The binder covered a mixed surface on an SprT-like domain-containing protein: short strands, a loop bearing tyrosine, glycine and leucine, and neighbouring helices rich in charged side chains. Every structure and binding effect described here came from computation, not experiment.

Target sequence: MNIPAKFNLMGQTIEVEYLKGLRVETDGVGEAAYGLNKIRIQENAEGNPRTREAIEETFCHELVHWILKMMEENNLRIDERFVGIFSGLLHQALSTFSWD

Starting design, a 91-residue minibinder: GFEQLEEILWEAFRKYAPNYFKSREELRESLERNKKLIEKIKEDVKKEFPGYSDYEIDIEVAKRFVQDLFAGSGSKKVAEKLIKFLDKLAQ

Predicted structure:
Amino acid sequence: MNIPAKFNLMGQTIEVEYLKGLRVETDGVGEAAYGLNKIRIQENAEGNPRTREAIEETFCHELVHWILKMMEENNLRIDERFVGIFSGLLHQALSTFSWD
Amino acid sequence: GFEQLEEILWEAFRKYAPNYFKSREELRESLERNKKLIEKIKEDVKKEFPGYSDYEIDIEVAKRFVQDLFAGSGSKKVAEKLIKFLDKLAQ
């Protein structure tokens, strides 16, 4: 699937940022950085190998967090089981779209 | 509008999450983007703690804002460090 450099939600521009050291900084491979209007993703880097599919799954995971924040669904926003299932299926759908 | 809150949050982030906001200006811009949320939190804090000083109100607002910023994020440890610092300021 294609990951955008930026997108709009509820009149806010959300930027996608790739970092070589996000895992060291946050102990995670992705972040919905609400204070920065960003999705931050651990890029494939020495000591932190990541496949394209893993990066795509991370993007979908953080996008779902952002959508739930914009919906003010704060109980679902912190429910990692819900977010994990939803974003996994979202990634599956988006990565298998066909336009023919 | 959020001079004291900005100062409180900048001190916390500078010490315990120095890579989140690259500058005080970036924090200020974030507060402006989140103005509605911050005003709602402040209104709630004033109702819950009517005897709080302006400083005590802004400390509690800062704590709740940090909790919201990191809710459902992989950065929970960062949030805990920030909250612990803010708790010390309230004492």
């Amino acid at each position: 699937m294609n990951i955008p450099a930026k997108f709009n939600l509820m009149g806010q521009t959300i930027e996608v940022e790739y970092l070589k050291g996000l895992r060291v900084e946050t102990d995670g491979v992705g972040e919905a950085a609400y204070g920065l209007n960003k999705i931050r993703i651990q890029e494939n880097a020495e000591g932190n190998p990541r496949t394209r599919e893993a990066i795509e799954e991370t993007f979908c995971h953080e996008l779902v967090h952002w959508i739930l924040k914009m919906m003010e669904e704060n109980n679902l926003r912190i429910d990692e089981r819900f977010v994990g299932i939803f974003s996994g299926l979202l990634h599956q759908a988006l990565s298998t779209f066909s336009w023919d | 509008g959020f001079e004291q809150l900005e100062e409180i949050l900048w001190e916390a982030f500078r010490k315990y999450a120095p890579n989140y906001f690259k500058s005080r200006e970036e924090l200020r811009e974030s507060l402006e983007r989140n103005k509605k949320l911050i005003e709602k939190i402040k209104e709630d804090v004033k109702k819950e703690f009517p005897g709080y000083s302006d400083y005590e109100i802004d400390i509690e607002v800062a704590k709740r804002f940090v909790q919201d910023l990191f809710a459902g994020s992989g950065s929970k440890k960062v949030a805990e460090k920030l909250i612990k610092f803010l708790d010390k300021l309230a004492q």

Initially, the binder's Tyr20, Ser30 and Arg33 hydrogen-bonded to the backbone of target Gly35, while its Tyr20, Phe21 and Glu26 lay against target Leu36. From binder helix 3, Leu69 rested on target Tyr34, and Asp68 formed salt bridges with target Lys69 and Arg77. Each variant was built from, and compared with, the best design so far, called the incumbent. All replacements were in the binder.

## Variant 1: positions 19 and 26

Asn19Tyr/Glu26Trp was predicted to bind much more weakly than the starting design. Tyr19, in a loop, still met target Glu25, and Trp26, in helix 2, still met target Leu36. However, the pose shifted, and the backbone of binder Asp68 lost its hydrogen bond to target Arg77. The added aromatic bulk may have displaced the binder.

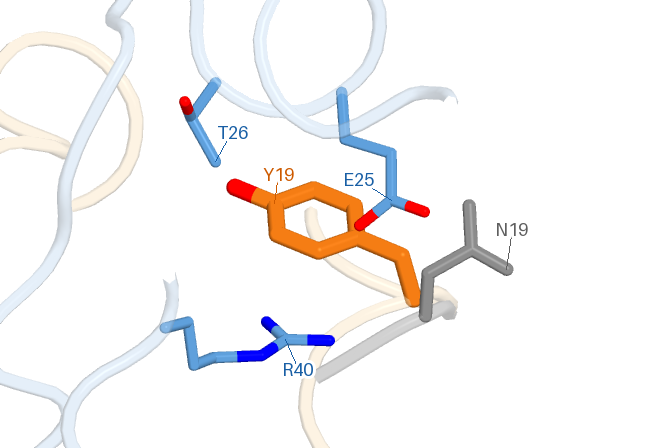
Asn19Tyr is shown with the old side chain in gray, the new one in orange, and target Glu25, Thr26 and Arg40 in blue. In every panel, a dashed line is a polar contact in that particular model; the text goes by what most predictions agree on, which may be fewer bonds.

## Variant 2: positions 37 and 72

Leu37Ile/Gly72Leu ranked far lower and could not be placed reliably on the target. Leu37, in helix 2, had only grazed target Lys69, whereas the backbone of Gly72 had hydrogen-bonded to target His65. Glycine permits tight loop geometries that leucine resists, a possible cause, although the replacements were not tested separately.

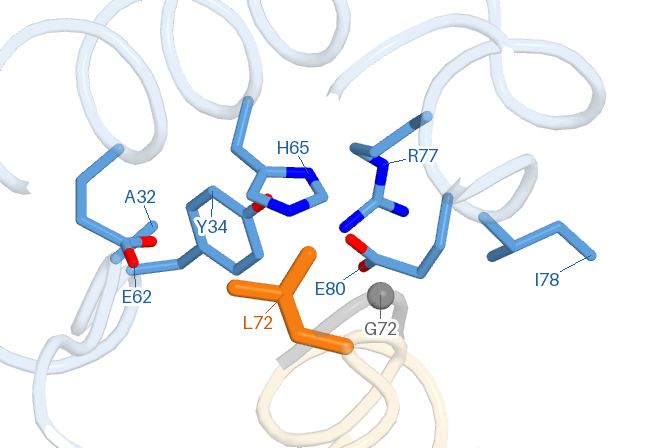
Gly72Leu is laid onto the earlier pose, near target Tyr34, Glu62, His65 and Arg77.

## Variant 3: positions 33 and 69

Arg33Ser/Leu69Met brought a large predicted loss. In helix 2, the short serine gave up arginine's hydrogen bond to target Gly35 and merely brushed target Gln12 and Asn37. Met69 lay against target Gly35 instead of Tyr34, and binder Tyr20 also lost its hold on Gly35. A new backbone hydrogen bond from binder Ala71 to target Arg77 evidently did not compensate.

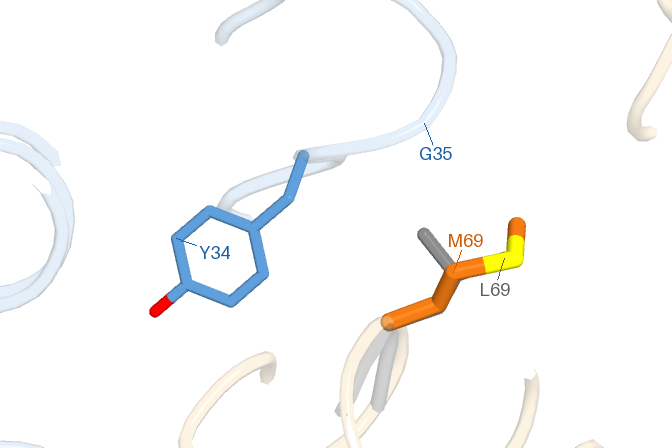
Leu69Met is shown beside target Tyr34 and Gly35.

## Variant 4: positions 20 and 69

Predicted affinity was far lower for Tyr20Trp/Leu69His, whose pose was uncertain. Tryptophan is larger than tyrosine and lacks its hydroxyl, so it may have fitted poorly against target Gly35 and Leu36. Histidine, meanwhile, put a polar ring where leucine had offered target Tyr34 a hydrophobic surface.

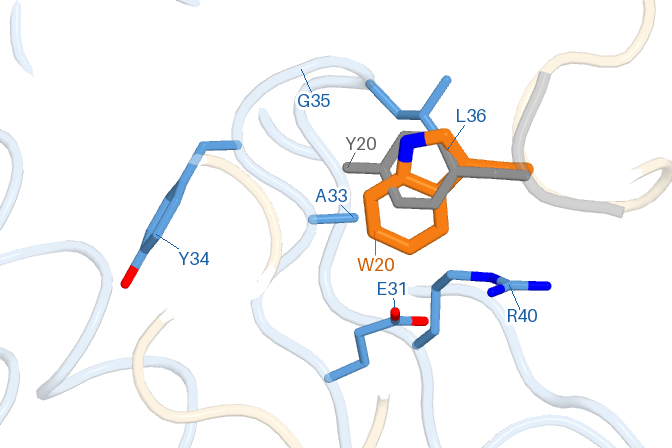
Tyr20Trp is shown with target Ala33, Tyr34, Gly35 and Leu36.

## Variant 5: positions 30 and 39

Ser30Leu/Glu39Lys, both in helix 2, was predicted to bind far worse, with no dependable complex. Leucine's side chain could not reproduce serine's hydrogen bond to the backbone of target Gly35. Glu39 had no consistent partner on the target, making position 30 the likelier cause, though the charge reversal could also have mattered.

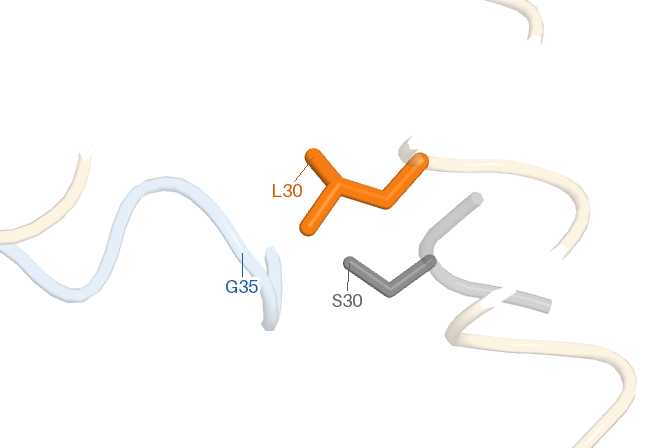
Ser30Leu is shown next to target Gly35.

## Variant 6: positions 26 and 71

Glu26Phe/Ala71Leu ranked lower. Phe26 lost the contact with target Leu36. In the loop after helix 3, Ala71 had scarcely reached the target, but Leu71 nestled against target Asn74, Arg77 and Ile78. The backbones of binder residues 71 and 72 also gained hydrogen bonds to target Tyr34, and that of Ser73 to target Ala32. A more extensive local interface thus did not ensure a predicted gain.

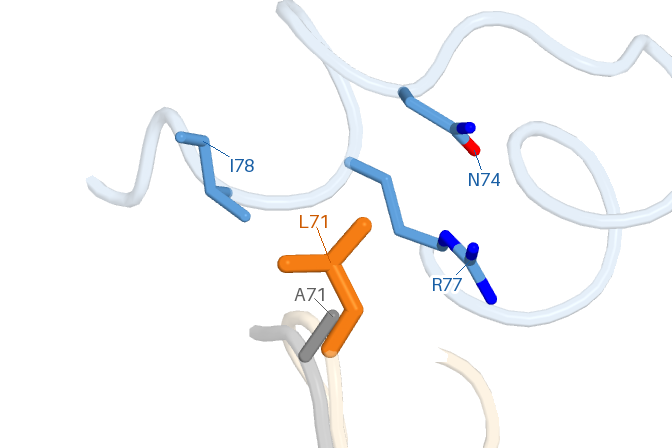
Ala71Leu is shown among target Asn74, Arg77 and Ile78.

## Variant 7: positions 70 and 71

Phe70Trp/Ala71Tyr was predicted to bind more weakly. At the end of helix 3, Trp70 hydrogen-bonded to target Glu31, which phenylalanine had only skimmed. Tyr71 leaned on target Ile78 and bonded through its backbone to target Arg77. These added contacts did not explain the result.

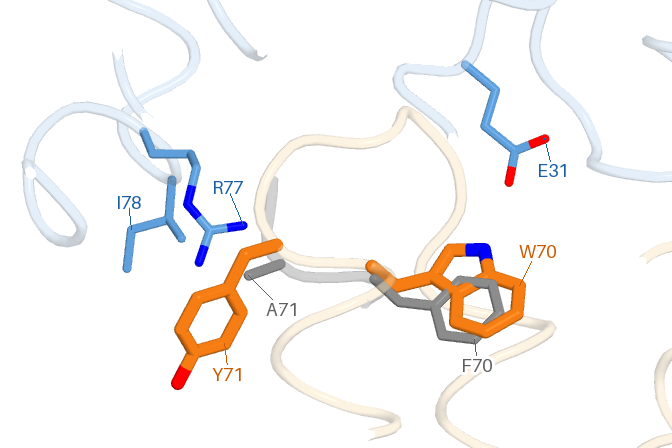
Phe70Trp and Ala71Tyr are shown with target Glu31, Arg77 and Ile78.

## Variant 8: positions 70 and 73

With Phe70Arg/Ser73Ala came a large predicted loss and no trustworthy pose. Both original residues had made only glancing contact with target Glu31. Arginine might seem a natural partner for that acid, but exchanging a hydrophobic ring for a charge may have disturbed the binder's own packing. Ala73 also removed a hydroxyl from the adjoining loop.

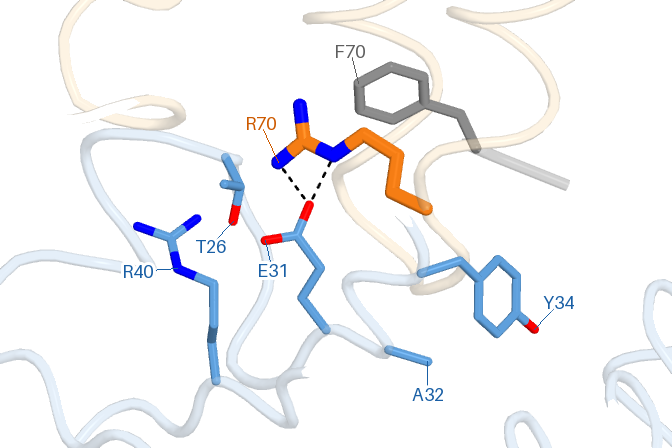
Phe70Arg is shown near target Thr26, Glu31, Tyr34 and Arg40.

## Variant 9: positions 26 and 71

Glu26Val/Ala71Asp was predicted to bind more tightly and became the incumbent. Val26 retained only a light touch on target Leu36. Asp71 lay against target Ile78, its backbone hydrogen-bonded to target Arg77. Binder Leu69 gained contact with target Gly35, and the backbones of binder Gly72 and Ser73 bonded to target Tyr34 and Ala32, respectively.

Those same neighbouring contacts had appeared in variant 6, so they could not alone account for the outcome. Valine may have suited the hydrophobic edge of Leu36 by removing a charge without adding bulk, or aspartate the positive surroundings of Arg77.

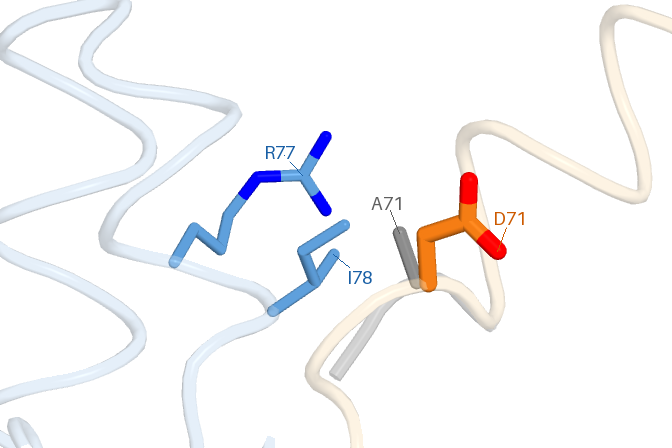
Ala71Asp is shown beside target Arg77 and Ile78.

## Variant 10: positions 26 and 33

Val26Met/Arg33Val ranked far below the new incumbent. Methionine engaged target Leu36 no more than valine had. Val33, short and nonpolar, lost both arginine's hydrogen bond to target Gly35 and its contact with target Asn37, probably the more serious change. Binder Asp71 also came away from target Ile78.

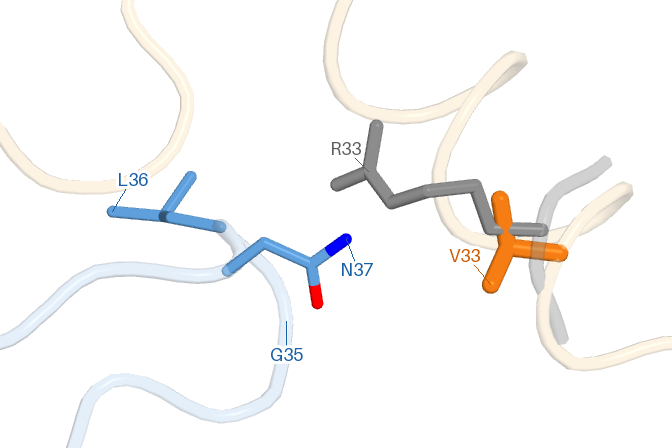
Arg33Val is shown with target Gly35, Leu36 and Asn37.

## Variant 11: positions 19 and 71

Predicted affinity was higher for Asn19Ser/Asp71Ala, which took over as incumbent with Val26 retained. Ser19 stayed against target Glu25. Restoring Ala71 largely released target Arg77 and Ile78 at that position, and binder Gly72 lost its hydrogen bonds to target Tyr34 and His65.

In exchange, binder Ser73 settled against target Ala32 and hydrogen-bonded to its backbone and to target Glu62. The smaller side chains may have let the loop seat differently, with the serine hydroxyl well placed among polar partners.

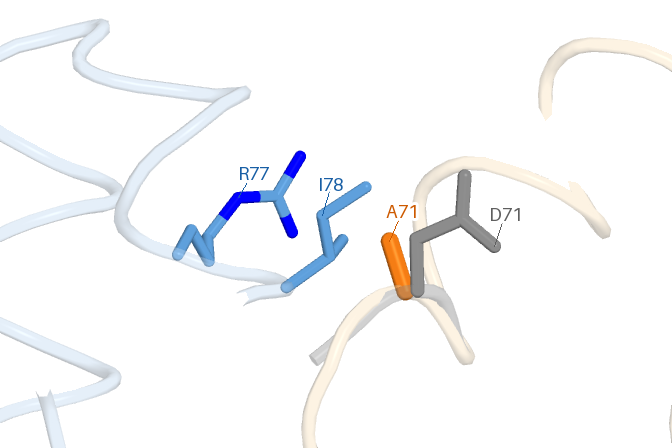
Asp71Ala is shown beside target Arg77 and Ile78.

## Variant 12: positions 69 and 71

Leu69Val/Ala71Asp was predicted to bind much worse. The shorter Val69 met target Gly35 rather than Tyr34. Asp71 regained its backbone hydrogen bond to target Arg77, but binder Asp68 lost its salt bridge and hydrogen bond to that arginine, and binder Ser73 its bond to target Ala32. Since Asp71 had been tolerated in variant 9, suspicion fell more on valine, though the background differed.

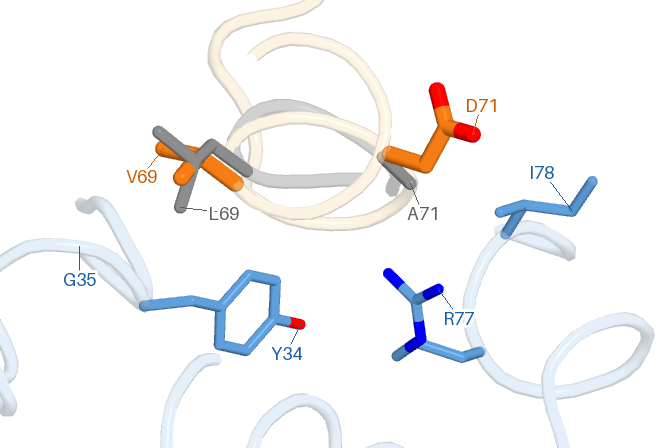
Leu69Val and Ala71Asp are shown with target Tyr34, Gly35, Arg77 and Ile78.

## Variant 13: positions 19 and 33

Ser19Lys/Arg33Lys produced a large predicted loss. Lys19 lay against target Glu25 without forming a salt bridge. Lys33 preserved the positive charge but not the hydrogen bond to target Gly35, suggesting that arginine's reach and guanidinium geometry mattered. Binder Ser73 also lost its bonds to target Ala32 and Glu62.

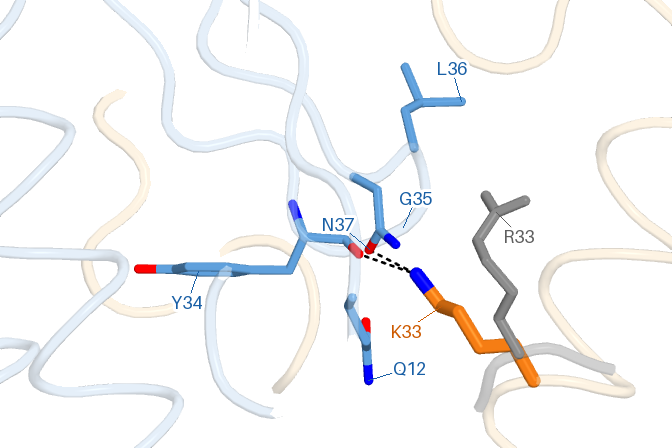
Arg33Lys is shown near target Gln12, Gly35 and Asn37.

## Variant 14: positions 74 and 78

Gly74Ser/Val78Tyr ranked lower. Ser74 made slight contact with target Thr26, Gly28 and Gly30 instead of Glu31. From helix 4, Tyr78 hydrogen-bonded to the backbone of target Glu25, which valine had hardly reached. Binder Ser75 gained a bond to target Glu31, but binder Ser73 lost those to target Ala32 and Glu62, apparently a poor exchange.

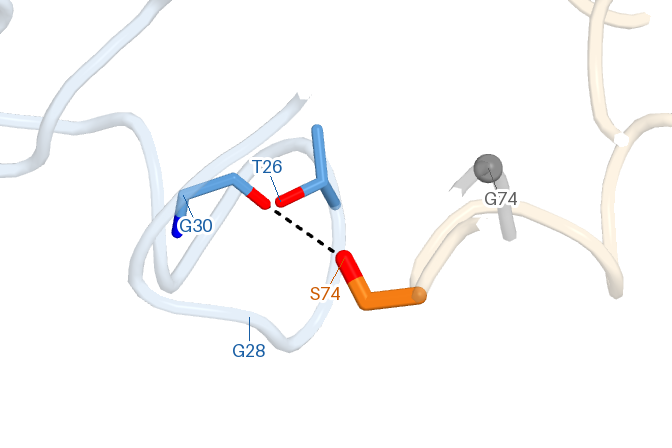
Gly74Ser is shown near target Thr26, Gly28 and Gly30, with the old binder laid onto the new pose.

## Variant 15: positions 20 and 75

Tyr20Trp/Ser75Trp was predicted to bind far more weakly, and its placement was unreliable. Tyr20 had fitted against target Ala33, Gly35 and Leu36, and the small loop residue Ser75 against target Thr26. Either site might have been overcrowded, although the resemblance to variant 4 pointed toward Trp20.

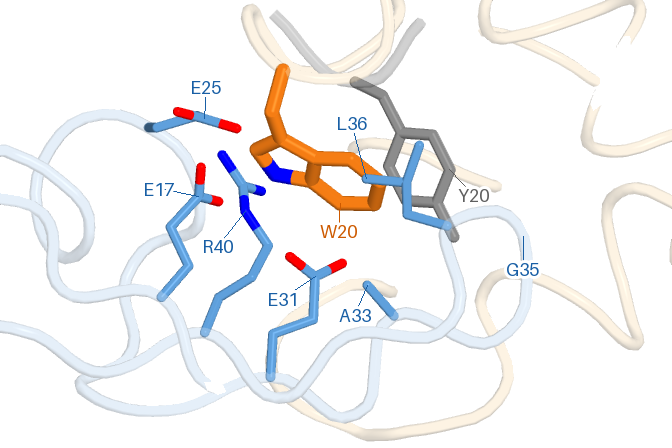
Tyr20Trp is laid onto the earlier pose, near target Ala33, Gly35 and Leu36.

## Variant 16: positions 33 and 71

For Arg33Asn/Ala71Val, predicted affinity was much lower. Asn33, though polar, was apparently too short to reach target Gly35 and found no lasting partner. Val71 touched target Ile78 and bonded through its backbone to target Arg77, while binder Ser73 lost its hold on target Ala32, Glu62 and His65.

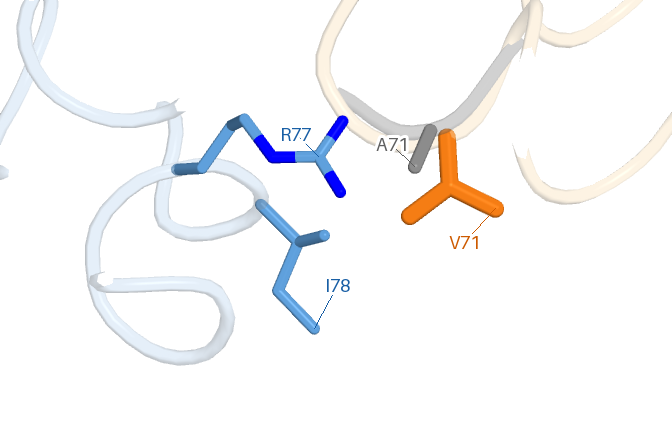
Ala71Val is shown beside target Arg77 and Ile78.

## Variant 17: positions 33 and 68

Arg33Lys/Asp68Asn ranked far lower. Lys33 hydrogen-bonded to target Asn37 instead of Gly35. The neutral Asn68 lost the salt bridges to target Lys69 and Arg77, and binder Leu69 left target Tyr34. New hydrogen bonds from binder Ser19 to target Glu25 and Arg40 seemingly could not offset these losses.

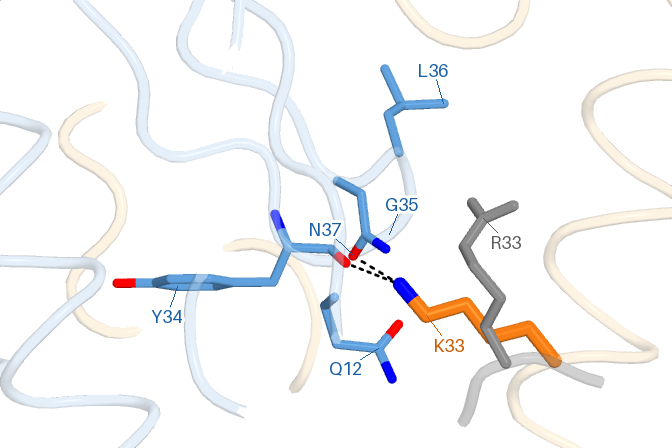
Arg33Lys is shown with target Tyr34, Gly35, Leu36 and Asn37.

## The resulting design

Variant 11 was the overall best. It differed from the start only by Asn19Ser/Glu26Val, yet was predicted to bind far more tightly, with a confidently modelled interface.

Final sequence: GFEQLEEILWEAFRKYAPSYFKSREVLRESLERNKKLIEKIKEDVKKEFPGYSDYEIDIEVAKRFVQDLFAGSGSKKVAEKLIKFLDKLAQ

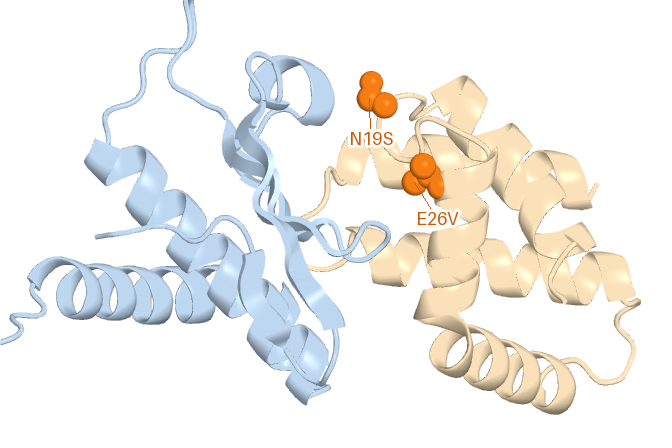
The final complex is shown with the target in pale blue, the binder in pale orange, and side chains that differ from the start as orange spheres.

Because replacements came in pairs, individual preferences remained inferences. The predictions favored a binder that gripped the target's Tyr34–Gly35–Leu36 loop. Binder Tyr20, Ser30 and Arg33 supplied hydrogen bonds to its backbone, while aromatic Tyr20 and Phe21 and aliphatic Leu69 covered its nonpolar surfaces. Beside these, the predictions favored an acid at binder position 68, facing target Lys69 and Arg77, and a small hydroxyl side chain at position 73, reaching target Ala32 and Glu62.

Compact residues were favored around the edges of the binder's interface: serine at 19 and 75, valine at 26, alanine at 71, and glycine at 72 and 74. The predictions argued against added bulk at those sites, tryptophan at 20, and any tested substitute for Arg33 or Leu69, even a conservative one. They gave no support to gaining peripheral contacts at the expense of those made by the binder's Arg33, Asp68 and Ser73.